Researcher: The target is the bacterial ribosome hibernation promoting factor: MQINLSGHHVELTDAIRNIANEKFQKIASHYPHLDSVDVYLTVEKHEQKVEATTQYRGATLAVQSSKTDLYAAIGDSVRKLESALSHRKGITKANLHEKPILEQPEEAIEEEPEYKGA

The starting antibody Fv, numbered sequentially along each chain, is: VH: QVQLQQSGPGLVKPSQTLSLTCGISGDSVSNSDSRWNWLRQSPSRGLEWLGRTYYRSRWNNDYAVSMKSRITINPDTSRNQFSLQLNSVTPEDTAVYYCARTKYSENNPKTYRFAVWGRGTLVTVSS VL: QSVLTQPPSASGTPGQRVTISCSGSSSNKGLIGFNWYQQVPGKPPKLLIYYDDERPSGVSDRFSGSKSGTSASLAISGLQSEDEADYYCEAIILLTDSYVFGGGTKLTVL

Modeller: All structures and mutation effects here are inferred from computer predictions, not measured.

Researcher: Would light Gly30Asn, Ile92Val and Leu94Ile give me a better binder? On the target, Gly30's backbone hydrogen-bonds to Asp69 and Ile92 grazes Ala15. Leu94 makes a backbone hydrogen bond to Thr13 and rests against Ala15, Ile16, Ile19, Leu70 and Tyr71.

Modeller: Yes, a better predicted binder, so this becomes the parent for further mutations. Asn30 hydrogen-bonds to target Leu70's backbone, Val92 still grazes Ala15, and Ile94 keeps Thr13, Ala15, Ile16 and Ile19. Asparagine's amide may help, but no mutation is isolated.

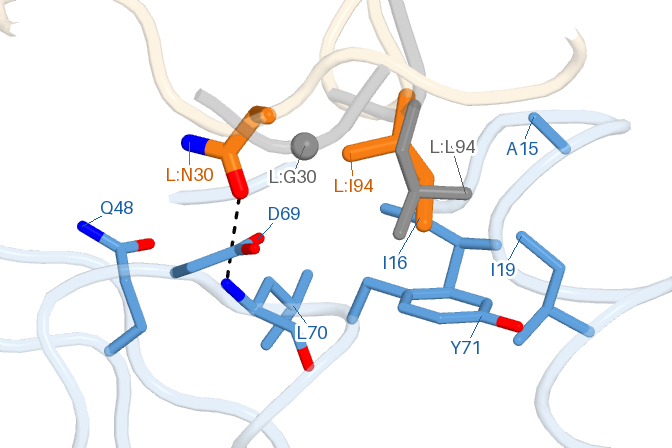
Light Leu94Ile and Gly30Asn (old side chains gray, new orange) with target Ile16, Ile19 and Leu70 (blue). The close-ups each come from a single predicted structure, whose polar contacts are dashed; only those that persist from model to model count as bonds in the text.

Researcher: Would heavy Pro109Gly with light Tyr51Asn and Asp97Ile strengthen the grip? Pro109 leans on target Glu22, and Tyr51 skims Tyr71. Asp97 lies against target Thr13 and the like-charged Asp14, hydrogen-bonding to the Asp14 and Ala15 backbone.

Modeller: No, the predicted grip is far weaker, with no reliable pose. Isoleucine cannot make aspartate's side-chain hydrogen bonds, and glycine may loosen the loop.

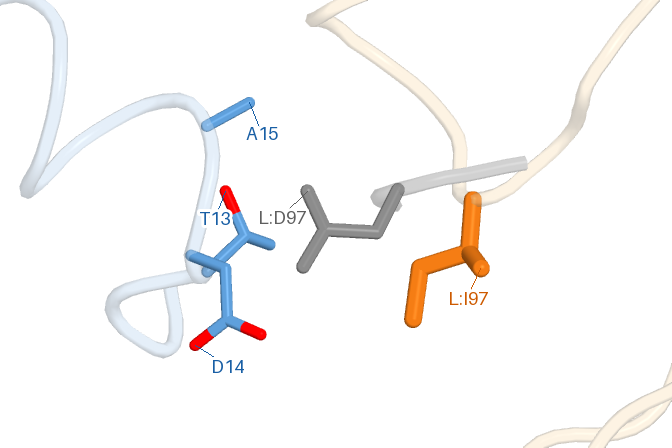
Light Asp97Ile overlaid on the parent's pose, with target Thr13, Asp14 and Ala15.

Researcher: Do heavy Arg56Ser, Ser105Thr and Asn107Gly reduce affinity? Arg56 salt-bridges target Asp14 but sits near Arg17. Ser105 and Asn107 make backbone hydrogen bonds to target Asn18, and Asn107 also bonds to Asn21.

Modeller: No, predicted affinity is about the same, and the parent stays. Ser56 loses steady contact, Thr105 only brushes Asn18, and Gly107 keeps just the backbone bond. The lost contacts look dispensable, perhaps partly because repulsion from target Arg17 also goes.

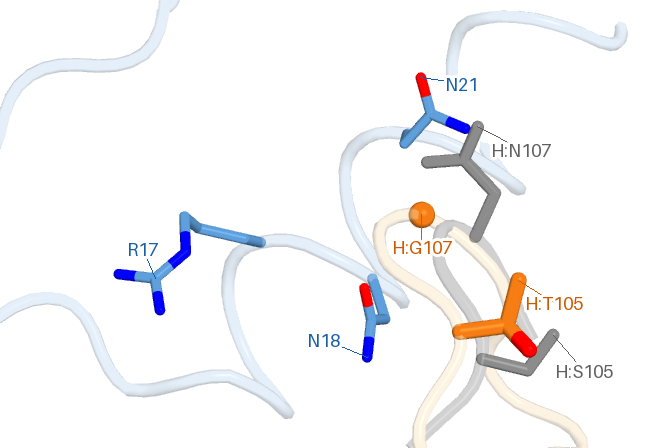
Heavy Asn107Gly and Ser105Thr with target Asn18 and Asn21.

Researcher: True or false: heavy Tyr104His with light Ile94Ala and Asp97His changes binding very little. Tyr104 covers target Asp14, Ile94 meets Ala15, Ile16 and Ile19, and Asp97 bonds to the target's backbone.

Modeller: False; predicted binding deteriorates sharply, leaving the pose uncertain. Alanine is probably too small for that hydrophobic patch, though either histidine could contribute.

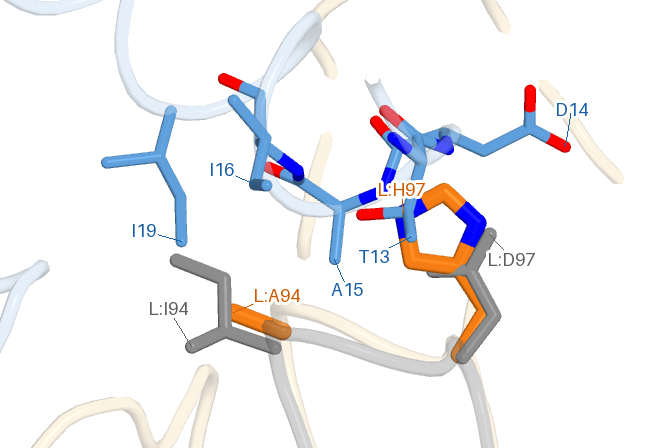
Light Asp97His and Ile94Ala overlaid on the parent's pose, with target Asp14, Ile16 and Ile19.

Researcher: Do heavy Arg35Leu and Asn107Ile with light Asp97Glu raise, lower or preserve binding? Arg35 salt-bridges target Asp14, Asn107 bonds to Asn18 and Asn21, and Asp97 to the backbone at Asp14 and Ala15.

Modeller: They lower predicted binding greatly, and no convincing pose emerges. Leucine cannot pair with Asp14's charge, and glutamate may be too long for the bonds aspartate makes.

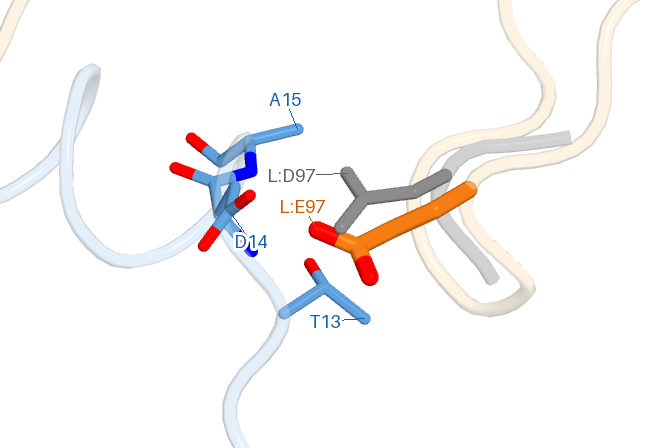
Light Asp97Glu overlaid on the parent's pose, with target Thr13, Asp14 and Ala15.

Researcher: Would ordering light Asn30Lys, Tyr51Ile and Leu95Arg get me a better binder? Asn30 bonds to target Leu70's backbone, Tyr51 skims Tyr71, and Leu95 nestles against Val43 and Leu70.

Modeller: No, a much worse predicted binder, without a dependable pose. Arginine brings charge to a hydrophobic spot, which is one plausible cause.

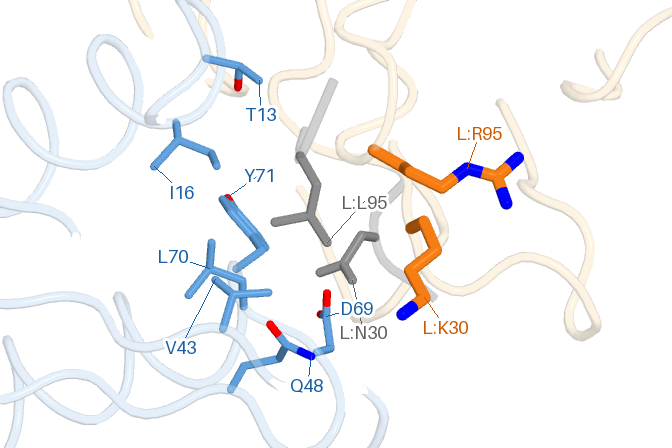
Light Leu95Arg and Asn30Lys with target Val43, Asp69 and Leu70.

Researcher: Would heavy Tyr112Phe tighten the hold? Tyr112 sits on target Ala15 and hydrogen-bonds to Asn18 and the Asp14 and Ala15 backbone.

Modeller: Yes, it strengthens predicted binding and becomes the parent. Phe112 lies against target Asp14, Ala15 and Asn18, although heavy Asn107 loses its backbone bond to Asn18. Only a hydroxyl is removed, so the ring's fit apparently matters more than the tyrosine's hydrogen bonds.

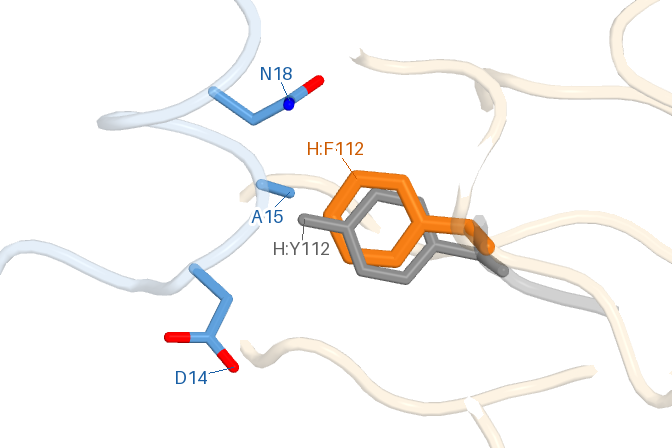
Heavy Tyr112Phe with target Asp14, Ala15 and Asn18.

Researcher: Do heavy Arg35Asp, Tyr104Leu and Asn107Asp cost affinity? Arg35 and Tyr104 engage target Asp14, while Asn107 now just brushes Asn18, Asn21 and Glu22.

Modeller: Yes, predicted affinity drops steeply, and the pose is unresolved. Replacing a salt bridge with a like charge probably repels target Asp14, and heavy Asp107 may likewise repel Glu22.

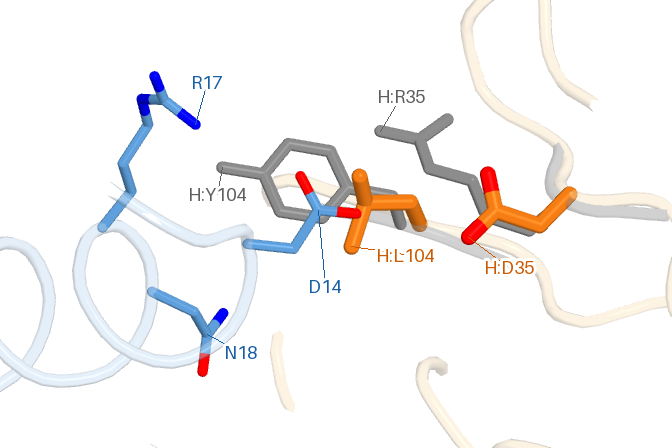
Heavy Tyr104Leu and Arg35Asp overlaid on the parent's pose, with target Asp14, Arg17 and Asn18.

Researcher: True or false: light Ile93Pro makes little difference. Ile93 has no lasting contact with the target.

Modeller: False; predicted binding deteriorates. Pro93 grazes target Ala15, light Asp97 loses its bond to Ala15's backbone, and heavy Arg52 replaces Arg56 in bridging to Asp14. Proline may reshape the loop, with a net cost in this parent.

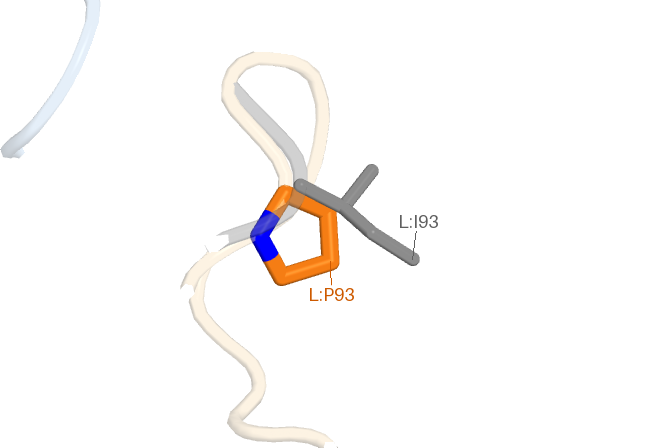
Light Ile93Pro, with no target residue close enough to draw.

Researcher: Do heavy Arg35Ser and Asn108Val with light Ile94Val raise, lower or preserve binding? Arg35 pairs with target Asp14, Asn108 skims Asn18, and Ile94 contacts Ala15, Ile16, Ile19 and Tyr71.

Modeller: They lower it substantially in the prediction, with no trustworthy pose. Losing Arg35's charge is again a suspect, and valine may underfill the hydrophobic patch.

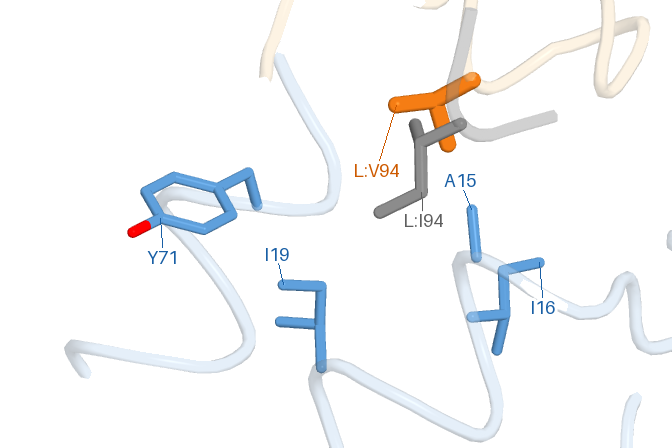
Light Ile94Val overlaid on the parent's pose, with target Ile16, Ile19 and Tyr71.

Researcher: Would heavy Glu106Asp with light Leu95Glu and Asp97Pro make a better binder? Glu106 grazes target Arg17, Asn18 and Asn21, Leu95 meets Val43 and Leu70, and Asp97 bonds to the target's backbone.

Modeller: No, a far worse predicted binder, with no settled pose. Glutamate likely suits Leu95's hydrophobic neighbours no better than arginine, and proline lacks aspartate's hydrogen-bonding side chain.

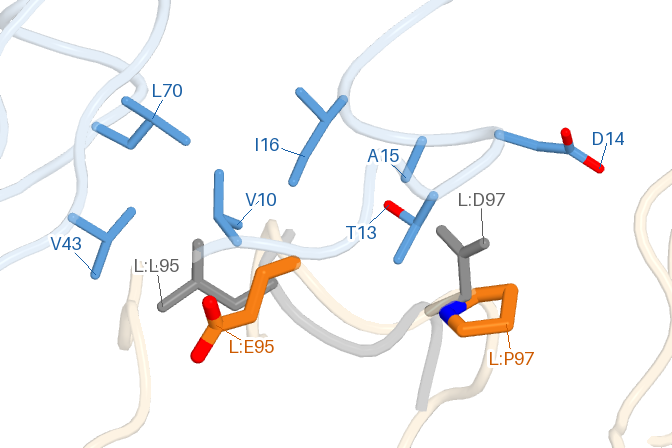
Light Leu95Glu and Asp97Pro with target Asp14, Val43 and Leu70.

Researcher: Would heavy Pro109Val and Phe112Leu with light Val92Leu strengthen the grip? Pro109 rests on target Asn18, Ile19 and Glu22, Phe112 on Asp14, Ala15 and Asn18, and Val92 grazes Ala15.

Modeller: No, the modelled grip weakens greatly. Leu92 presses on Ala15, but Val109 loses Glu22 and Leu112 only brushes Ala15 and Asn18. Leucine seems a poor substitute for the flat ring, though the blame may be shared.

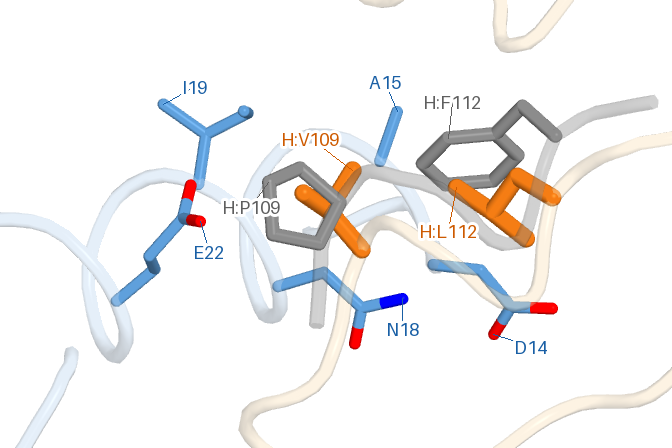
Heavy Pro109Val and Phe112Leu with target Ala15, Asn18 and Glu22.

Researcher: Do heavy Arg56His and Pro109Ile with light Leu95Ile reduce affinity? Arg56 bridges to target Asp14, Pro109 spans Asn18, Ile19 and Glu22, and Leu95 meets Val43 and Leu70.

Modeller: Yes, predicted affinity falls heavily. His56 disengages, and Ile109 gains a backbone bond to Asn18 but loses Glu22. Ile95 loses Val43 and only skims Thr13, Ile16 and Leu70, while light Asn30 and Ile94 slip off target Asp69 and Ile16 respectively. Shape may matter as much as hydrophobicity.

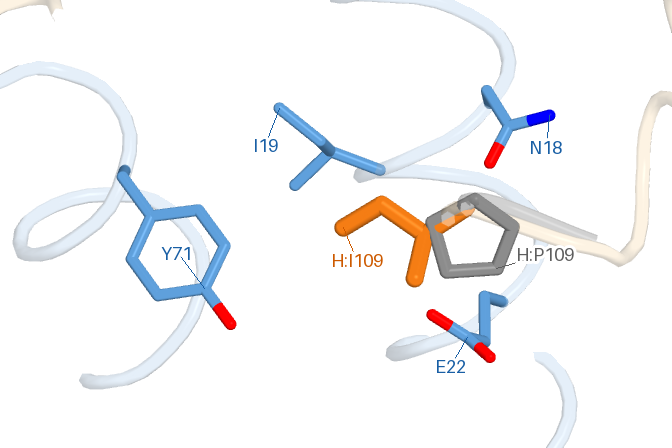
Heavy Pro109Ile with target Asn18, Ile19 and Glu22.

Researcher: True or false: heavy Arg56Lys and Pro109Lys with light Thr96Lys hardly change binding. Arg56 pairs with target Asp14, Pro109 covers Asn18, Ile19 and Glu22, and Thr96 grazes Thr13.

Modeller: False; predicted binding is far worse. Lys56 loses the salt bridge yet stays near target Arg17, Lys109 just brushes Glu22, and Lys96 still grazes Thr13. Heavy Arg52 picks up Asp14 and heavy Thr111 bonds to Asn18, apparently without compensating. Losing proline's rigidity is a recurring suspect.

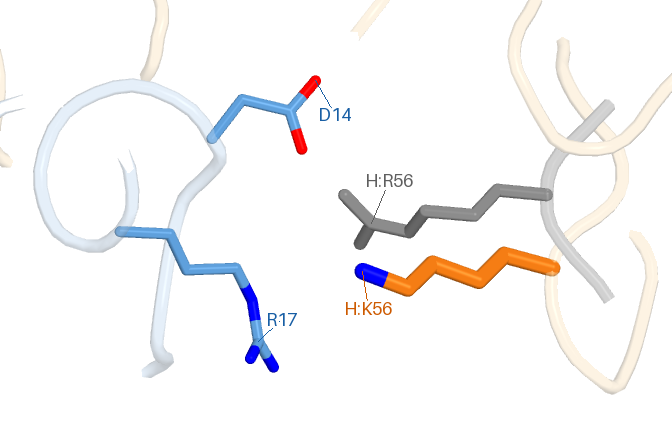
Heavy Arg56Lys with target Asp14 and Arg17.

Researcher: Do heavy Arg35Gln and Arg56Gly with light Ile94Arg raise, lower or preserve binding? Both original arginines bridge to target Asp14, and Ile94 sits against Ala15, Ile16, Ile19 and Tyr71.

Modeller: They lower predicted binding drastically, leaving no credible pose. Asp14 loses these positive partners while a charge enters the hydrophobic patch, and either could be responsible.

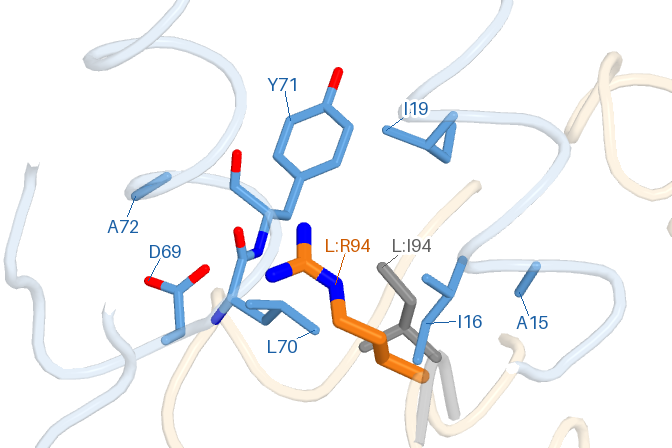
Light Ile94Arg overlaid on the parent's pose, with target Ile16, Ile19 and Tyr71.

Researcher: Would ordering light Ile32Leu, Ile93Pro and Tyr99Arg give me a better binder? Ile32 lies against target Ile19 and Tyr71, while the others have no steady target contact.

Modeller: Yes, a better predicted binder, and the mutations are kept. Leu32 retains both contacts, Pro93 grazes Ala15, and Arg99 makes no lasting contact. On the heavy chain, Arg52 takes over target Asp14 from Arg56, which now leans on Arg17. Heavy Asn107 bonds to Asn21, and Pro109 leaves Asn18 and Ile19. Ile93Pro is unfavorable alone, so its companions apparently offset it or change its effect; the contacts don't show how.

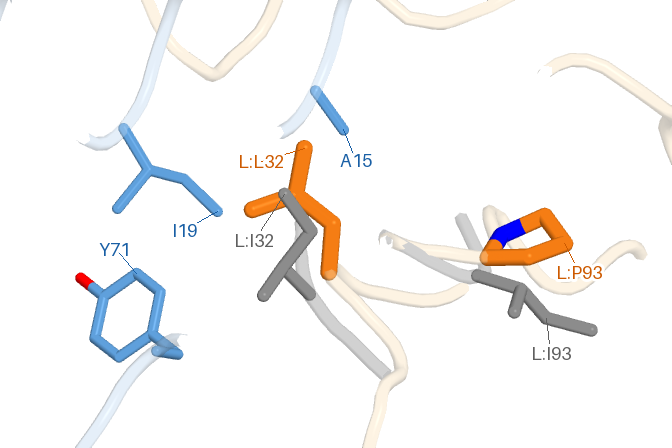
Light Ile32Leu and Ile93Pro with target Ala15, Ile19 and Tyr71.

Researcher: Which design is best overall, and what does this target want?

Modeller: This last one, predicted to bind far better than the start. It carries heavy Tyr112Phe and light Gly30Asn, Ile32Leu, Ile92Val, Ile93Pro, Leu94Ile and Tyr99Arg: VH: QVQLQQSGPGLVKPSQTLSLTCGISGDSVSNSDSRWNWLRQSPSRGLEWLGRTYYRSRWNNDYAVSMKSRITINPDTSRNQFSLQLNSVTPEDTAVYYCARTKYSENNPKTFRFAVWGRGTLVTVSS VL: QSVLTQPPSASGTPGQRVTISCSGSSSNKNLLGFNWYQQVPGKPPKLLIYYDDERPSGVSDRFSGSKSGTSASLAISGLQSEDEADYYCEAVPILTDSRVFGGGTKLTVL

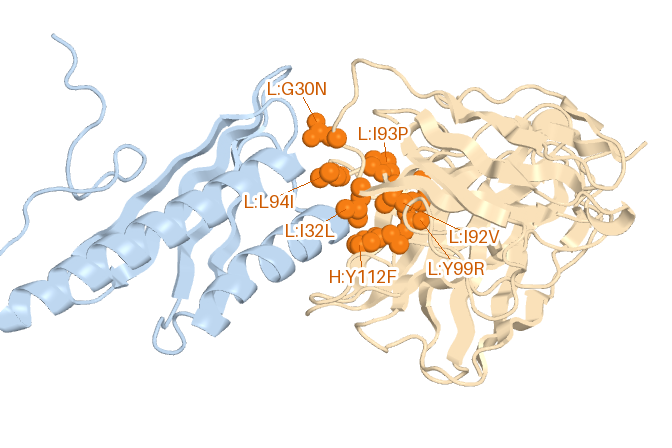
The final complex, target pale blue and binder pale orange, with changed side chains as orange spheres.

Modeller: The predictions favor positive charge around target Asp14, from heavy Arg35 and Arg52, with heavy Tyr104 alongside; heavy Arg56 looks replaceable. They favor phenylalanine at heavy 112, over target Ala15 and Asn18. The target's hydrophobic surface of Ile19, Val43, Leu70 and Tyr71 suits light Leu32, Ile94 and Leu95, while light Asn30 and Asp97 supply hydrogen bonds to its backbone.

They argue against shrinking light 94, putting charge at light 94 or 95, and replacing heavy Arg35, Tyr104, Pro109 or light Asp97. Those warnings come from combined mutations, so each is tentative for any single position.